Substitutions in a minibinder against an aminoglycoside phosphotransferase domain-containing protein

The target is an aminoglycoside phosphotransferase domain-containing protein: MPEHAYGWIVAQIGSGAKVMAARSLHGGESPWWIDLMTSGGSAVTVVFRSLSSRINPEMIATNAAALAIAEQYDLPAPRLLGADLTGQSVGAPATLETVVPGTGWPVECSAELLRAAGAAMARVHAIRMKPSPVLPFRPRPIVIDDFATERRLGRMPTTPLLTHADERLRAEPVPTAVSDVFVHGDLWPGNTVVAGKSVRGLIDWKLAGVGSPGVDLGELRKQVAIVYGQDAPRFVLEGWERATDTRALDISYWDATAALNTSTEYNGPESAARRDEFLSRAIAQL

The starting binder is: MSGDGVYQYEWLMVVLKLFIKLLKKKYKKSSDPKEKAKIMKQILASQKRLKEVRRLYNDARGLPND

The two are predicted to dock like this:
């Protein structure tokens, strides 16, 4: 925790609030789950985000800017309660936001939930904007990682399939048809709060920006293909296309982009094999 | 991958539980002792990882570990 974090958090909440507990949500680092009690006896819970080994000042600024957009357009997302982008008050750049109530994803996933996730991101992608320093252009999901480049530079092991797929994708023209919409940039089930077969909110907007809907579609489609099977991505796309009343463009390009942005061994042999199958299917349709 | 640790760990537990289930089905269907041994090694590695992730999840939730 930054030196003045608790005092700042209390000031944002007001109402005589006192910090009752703080839990790291990421191994002793930001983000932090903060429980408070008001002087009137009301419990309040918030998420405090600041610097960590993987979170830099630009990401804090991006999270604040993205949450402001999400609130403006009534997207299912946390609400920003305060921001200290310079770190003058906290001691490091920080944001404070509401908790989205709900659960993580189930072991057995329904087509309805997959469609609901597609529909939820369609609402994000309905917002057109130009890139800015705080919401930059996003050429791929999870821009803090560039595993395809790491393999090309010899900094990470590769396989014949990953090498071939990367070469094949790089020979494709970069899609430009729709590249001017708001994107989450890190849209996978760990950043998607659900309740039953519904999406309650998209969280952790620190990699948001402007790009193609394919940035978010490819990432979620990859994740659900790996875990729930190769037929699962169809329902994500179906939900999105129904919500927008349009066809998604260049989905095979974005599926391949997302799959290539995984470490070679990717959570073990089963995950890697399923990533490879998803990638092979995407490449075959370029 | 980045995200709030609670939901990140919860997702990884979903992943591991499903893969352990799939590996156990493959184990039961196999009649090749070399293949069965390879699958069992994968099951045990995944179970060890699941226990580790569950500990991290419990820490993020403020739940006890044993």
């Amino acid at each position: 925790m930054p030196e003045h974090a608790y005092g700042w958090i209390v000031a944002q909440i007001g109402s005589g609030a006192k910090v009752m507990a703080a839990r790291s949500l990421h191994g002793g680092e930001s983000p932090w789950w903060i429980d408070l009690m008001t002087s009137g006896g009301s419990a309040v819970t918030v998420v405090f985000r600041s610097l960590s080994s993987r979170i830099n000042p630009e990401m804090i600024a991006t999270n604040a800017a993205a949450l402001a957009i999400a609130e403006q357009y009534d997207l299912p997302a946390p609400r920003l309660l305060g921001a200290d982008l310079t770190g003058q008050s906290v001691g490091a750049p920080a944001t404070l936001e509401t908790v989205v109530p709900g659960t993580g994803w189930p072991v057995e996933c329904s087509a309805e939930l997959l469609r609901a996730a597609g529909a939820a991101m369609a609402r994000v992608h309905a917002i057109r904007m130009k890139p800015s320093p705080v919401l930059p252009f996003r050429p791929r999901p999870i821009v803090i990682d560039d595993f395809a480049t790491e393999r090309r530079l010899g900094r990470m092991p590769t396989t014949p399939l990953l090498t071939h797929a990367d070469e094949r994708l790089r020979a494709e023209p970069v899609p430009t048809a729709v590249s001017d919409v708001f994107v989450h940039g890190d849209l996978w089930p760990g950043n998607t709060v659900v309740a039953g077969k519904s999406v309650r909110g998209l969280i952790d907007w620190k990699l948001a920006g402007v790009g193609s809907p394919g940035v978010d579609l490819g990432e979620l489609r990859k994740q659900v293909a790996i875990v729930y099977g190769q037929d699962a991505p169809r329902f994500v796309l179906e939900g999105w296309e129904r919500a927008t009343d349009t066809r998604a463009l260049d989905i095979s390009y974005w599926d391949a982009t997302a799959a290539l942005n995984t470490s070679t061994e990717y959570n073990g042999p089963e995950s890697a094999a399923r990533r490879d199958e998803f990638l092979s299917r995407a490449i075959a349709q370029l | 991958m980045s995200g709030d640790g609670v939901y990140q760990y919860e997702w990884l537990m979903v992943v591991l539980k499903l893969f352990i289930k799939l590996l156990k089905k493959k184990y039961k269907k196999s009649s090749d002792p070399k293949e069965k041994a390879k699958i069992m090694k994968q099951i045990l590695a995944s179970q060890k990882r699941l226990k580790e992730v569950r500990r991290l999840y419990n820490d993020a939730r403020g739940l006890p570990n044993d």

All structures and effects on binding described here are computed predictions, not laboratory measurements.

What does Ala45Lys do in the binder's second helix, where alanine makes no lasting contact with the target?

Prediction: Binding is expected to stay about the same. Lysine finds no steady partner either, which probably explains why the added charge matters little. The starting design remains the reference, the best design so far, on which each new variant is built.

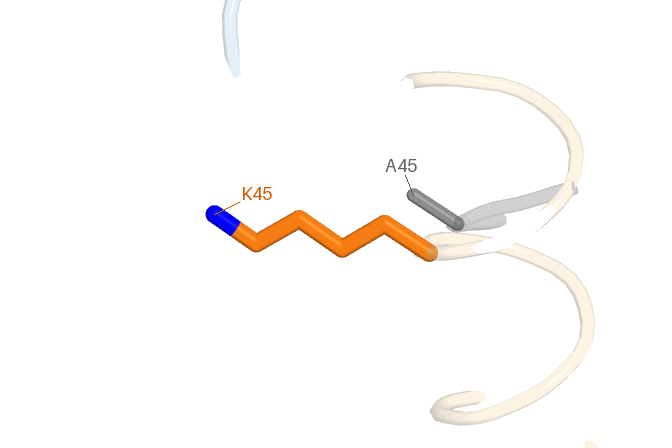
Ala45Lys, with the old side chain gray and the new one orange; target residues, blue in close-ups, are too distant to appear here. These views use one predicted model apiece and draw its polar contacts as dashes; some don't hold up in repeat predictions, and the text doesn't count them.

What about Gly3Ser with Asp59Gln? The backbone of binder Gly3, in the opening loop, hydrogen-bonds to target Asp204, while Asp59, in the second helix, grazes target Arg23.

Prediction: The pair leaves modelled binding essentially unchanged. Ser3 gives up the Asp204 bond, rests against target Trp188 and hydrogen-bonds to Asn191 and the Gly190 backbone, possibly an even trade. Gln59 stays at the margin. Neither substitution is kept.

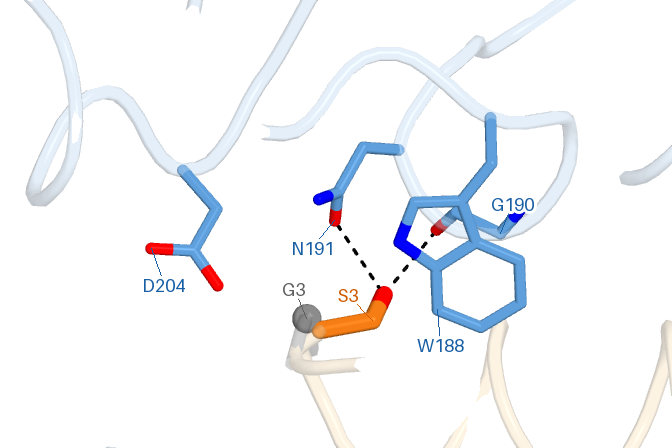
Gly3Ser with target Trp188, Gly190, Asn191 and Asp204.

How does Glu10Met fare, replacing a first-helix glutamate that hydrogen-bonds to the backbone of target Gly104?

Prediction: No appreciable shift in binding is predicted. Methionine lies against Gly104 without the hydrogen bond, and binder Trp11 and Ala60 lose their bonds to target Gln223 and Arg23. The glutamate's bond appears dispensable, and the reference stands.

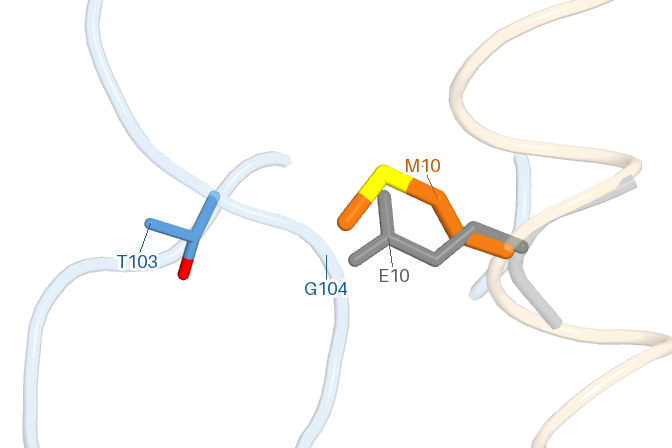
Glu10Met beside target Thr103 and Gly104.

What follows from Leu18Tyr and Leu22Phe, further along the first helix? Binder Leu18 touches target Val107, and Leu22 only brushes target Glu270 and Arg274.

Prediction: This variant is predicted to diminish binding. Tyr18 contacts target Val107 and Val227 and hydrogen-bonds to the Val107 backbone, while Phe22 meets Glu270. However, binder Phe19 loses touch with target Ile226, and binder Lys26 loses its salt bridge to Glu270. The larger rings may displace their neighbors, though neither can be blamed alone. Both leucines stay.

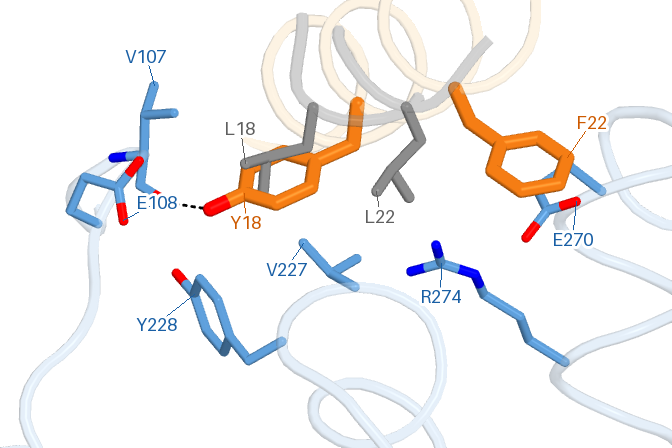
Leu18Tyr and Leu22Phe with target Val107, Val227, Glu270 and Arg274.

What is the effect of Tyr7Leu? This first-helix tyrosine lies against target Thr103, Gly104, Gly190, Val193 and Ile203.

Prediction: The substitution is predicted to boost binding. Leucine keeps the contacts with Gly190, Val193 and Ile203 and drops the others. A compact hydrophobic side chain seems sufficient for this largely nonpolar patch, although the contacts do not explain the gain. Leu7 enters the reference.

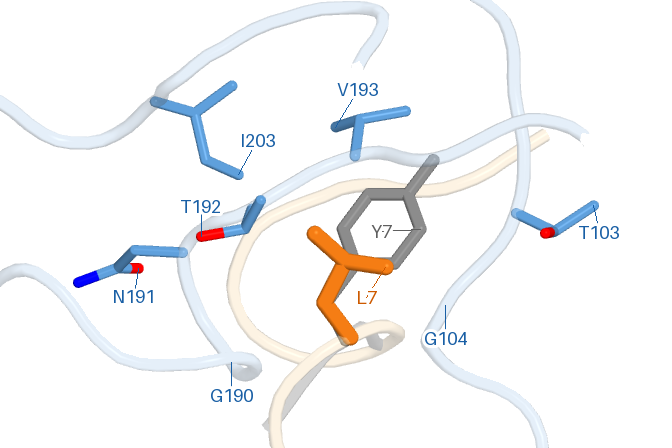
Tyr7Leu among target Thr103, Gly104, Gly190, Val193 and Ile203.

What happens with Asp4Tyr and Phe19Glu, both in the first helix? Binder Asp4 forms a salt bridge with target Arg49, touches Ile203 and sits near the like-charged Asp204. Binder Phe19 contacts target Ile226, Glu270, Ser271 and Arg274.

Prediction: Together they are predicted to boost binding greatly. Tyr4 nestles among target Leu25, Val47, Pro78 and Ile203 and hydrogen-bonds to Glu97 and the Thr98 backbone. Glu19 lies against target Gly268 and Glu270, accepting hydrogen bonds from the backbone of Glu270 and Ser271 and from the Ser271 side chain. Elsewhere, binder Gln8 gains bonds to target Asn191 and Asp204, binder Val15 shifts from target Val227 to Asn267, and binder Val14 leaves target Pro106 and Val107.

Tyrosine plausibly fills a hydrophobic pocket while removing a charge repulsion, and glutamate can use backbone NH groups in a way phenylalanine cannot. Their shares of the gain cannot be separated, and both join the reference.

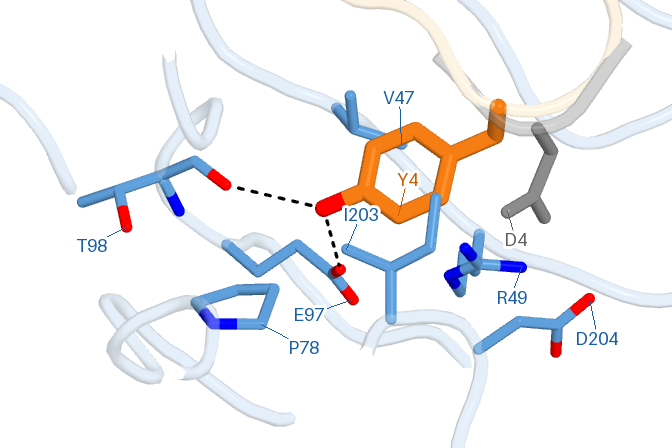
Asp4Tyr with target Val47, Arg49, Pro78, Glu97, Thr98, Ile203 and Asp204.

How does binding respond to Leu23Glu, at a first-helix leucine that leans on target Glu270?

Prediction: Computed binding holds roughly level. Glu23 only skims target Pro269 and Glu270, and binder Leu18 loses contact with target Arg274. The new carboxylate may stay far enough from Glu270 to avoid much repulsion. The reference keeps Leu23.

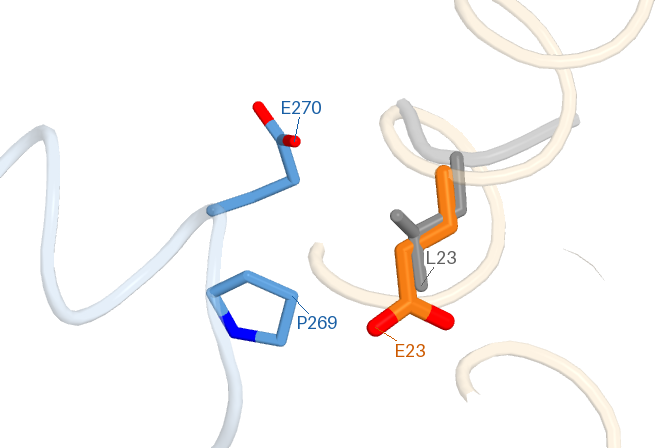
Leu23Glu near target Pro269 and Glu270.

What if Leu7Phe is combined with Arg61Glu? Binder Leu7 now touches target Gly190 and Val193, and Arg61, late in the second helix, has only glancing contact with target Arg23.

Prediction: Binding is predicted to be much as before. Phe7 additionally reaches target Thr103 and Gly104, while Glu61 forms no salt bridge with Arg23 despite its opposite charge. Covering more surface at position 7 seems to add little, and the variant is set aside.

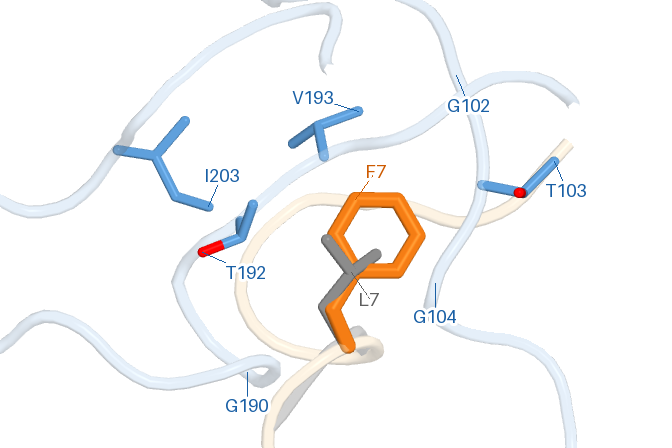
Leu7Phe with target Thr103, Gly104, Gly190 and Val193.

And Arg61Ser alone, shortening the binder arginine that grazes target Arg23?

Prediction: The expected effect on binding is negligible. Serine is just as marginal a neighbor to Arg23, suggesting that the two arginines repel each other very little. Arg61 is retained.

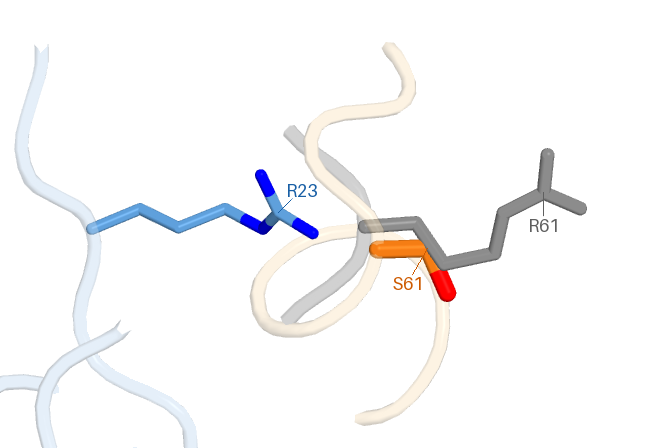
Arg61Ser near target Arg23.

What comes of Glu10Ser with Leu18Asp? In the reference, binder Glu10 merely brushes target Gly104, whereas Leu18 rests on target Val227 and Arg274.

Prediction: The combination is predicted to diminish binding. Ser10 remains peripheral, Asp18 forms a salt bridge with Arg274 but loses Val227, and binder Val14 regains target Val107. The salt bridge may be poor compensation for leucine's hydrophobic contact, though serine could also weaken the helix. Neither is carried forward.

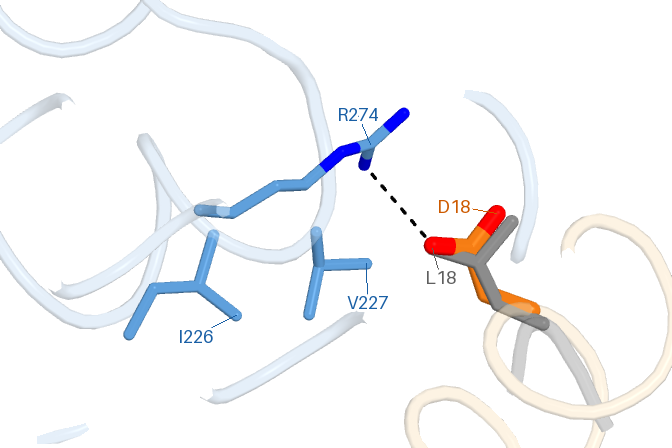
Leu18Asp with target Ile226, Val227 and Arg274.

Where do Leu7Tyr and Glu19Asp lead? Binder Leu7 contacts target Gly190 and Val193, and Glu19 bonds to the target's Glu270 and Ser271 backbone and Ser271 hydroxyl.

Prediction: Modelled binding comes out about even. Tyr7 adds contacts with target Thr103 and Gly104 and a bond to the Gly102 backbone. The shorter Asp19 keeps the backbone bonds but misses the hydroxyl. Either acid may serve at position 19, and leucine's earlier advantage may depend on its surroundings or be masked by the paired change. The reference is unchanged.

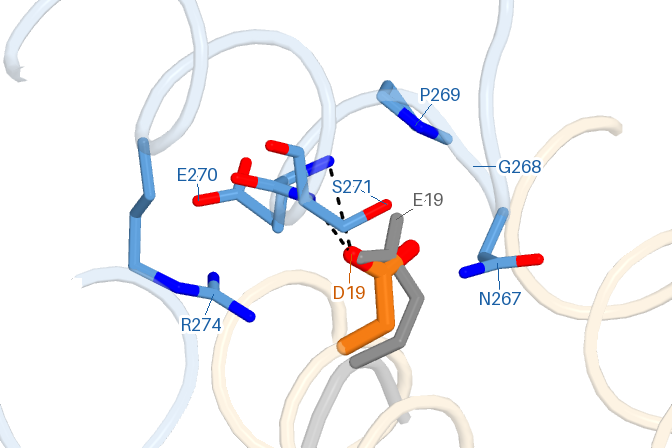
Glu19Asp with target Gly268, Pro269, Glu270 and Ser271.

What does Arg61Met do, putting a nonpolar side chain where the binder's arginine skims target Arg23?

Prediction: Little or no change in binding is expected. Methionine hardly engages Arg23, so it probably has little to offer here. Elsewhere, binder Tyr4 adds contacts with target Val99 and Val100, and binder Gln8 loses its bond to target Asp204. The variant is not adopted.

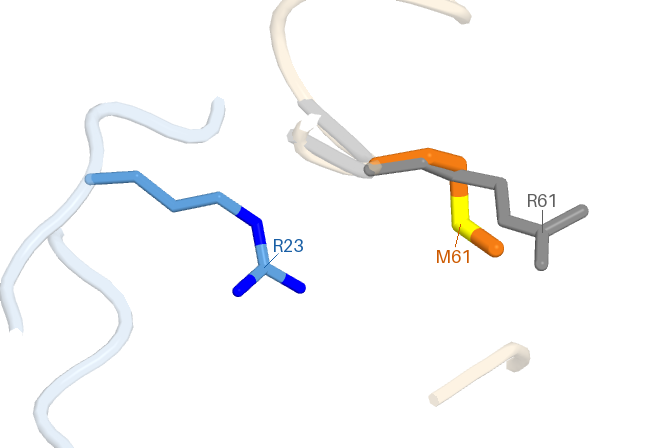
Arg61Met near target Arg23.

How about Arg49Pro with Arg61Trp, both in the second helix? Binder Arg49 lightly touches target Tyr266 and Asn267, as binder Arg61 does target Arg23.

Prediction: These substitutions are predicted to diminish binding. Pro49 has no lasting target contact, and Trp61 still only grazes Arg23. Since position 61 tolerates other replacements, the likelier cause is proline, which lacks the backbone NH that a helix needs, but the pair leaves this unproven. Both arginines stay.

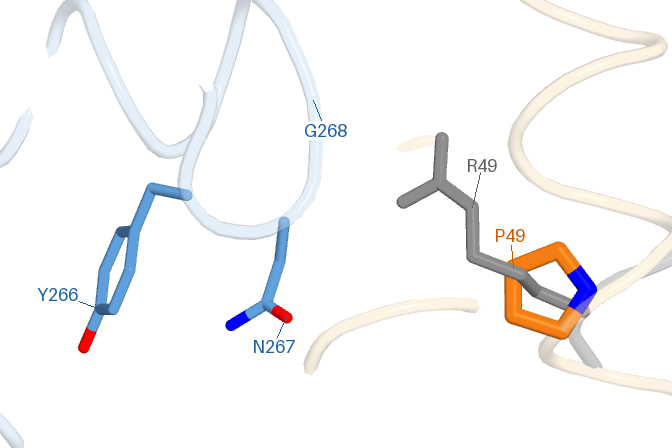
Arg49Pro with target Tyr266, Asn267 and Gly268.

What results from Val6Glu, at a first-helix valine in faint contact with target Leu25?

Prediction: Binding is predicted to remain about where it is. Glutamate makes similarly faint contact, so the position probably faces mostly solvent. Val6 is kept.

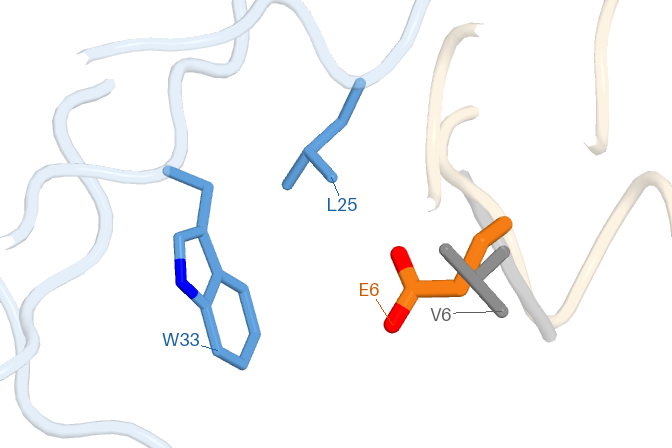
Val6Glu near target Leu25 and Trp33.

The best design overall carries Asp4Tyr, Tyr7Leu and Phe19Glu, which together are predicted to boost binding greatly over the start, with a confidently modelled interface.

Its sequence is: MSGYGVLQYEWLMVVLKLEIKLLKKKYKKSSDPKEKAKIMKQILASQKRLKEVRRLYNDARGLPND

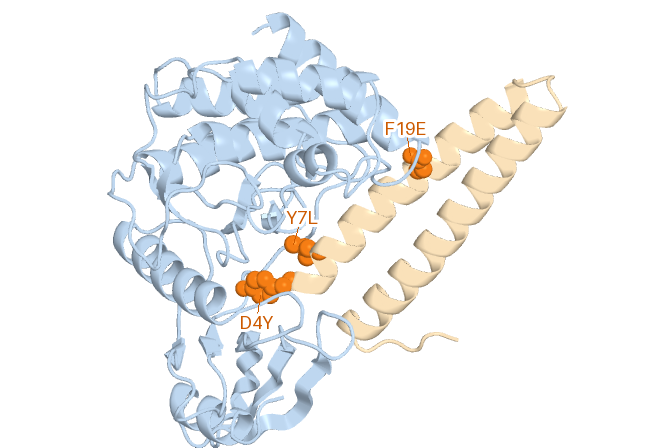
The whole final complex, with the target pale blue, the binder pale orange and side chains that differ from the start as orange spheres.

What, then, does this target want from a binder? The predictions favor an interface carried by the first helix, pairing tyrosine at position 4, for a hydrophobic pocket with hydrogen-bond partners, with a carboxylate at position 19, for the backbone of target Glu270 and Ser271. Position 7 suits a hydrophobic residue, with leucine sufficient, and position 18 suits leucine against target Val227. Binder Gln8 supplies hydrogen bonds, Lys26 forms a salt bridge with target Glu270, and binder Trp11 sits among target Trp105, Trp188, Pro189, Val227 and Tyr228, although no variant tests these three.

The predictions show little to gain from the substitutions tried at binder positions 3, 6, 10, 23, 45, 59 and 61. With the caution that each comes from a paired change, they argue against aromatic rings at 18 and 22 together, aspartate at 18, and proline within the second helix.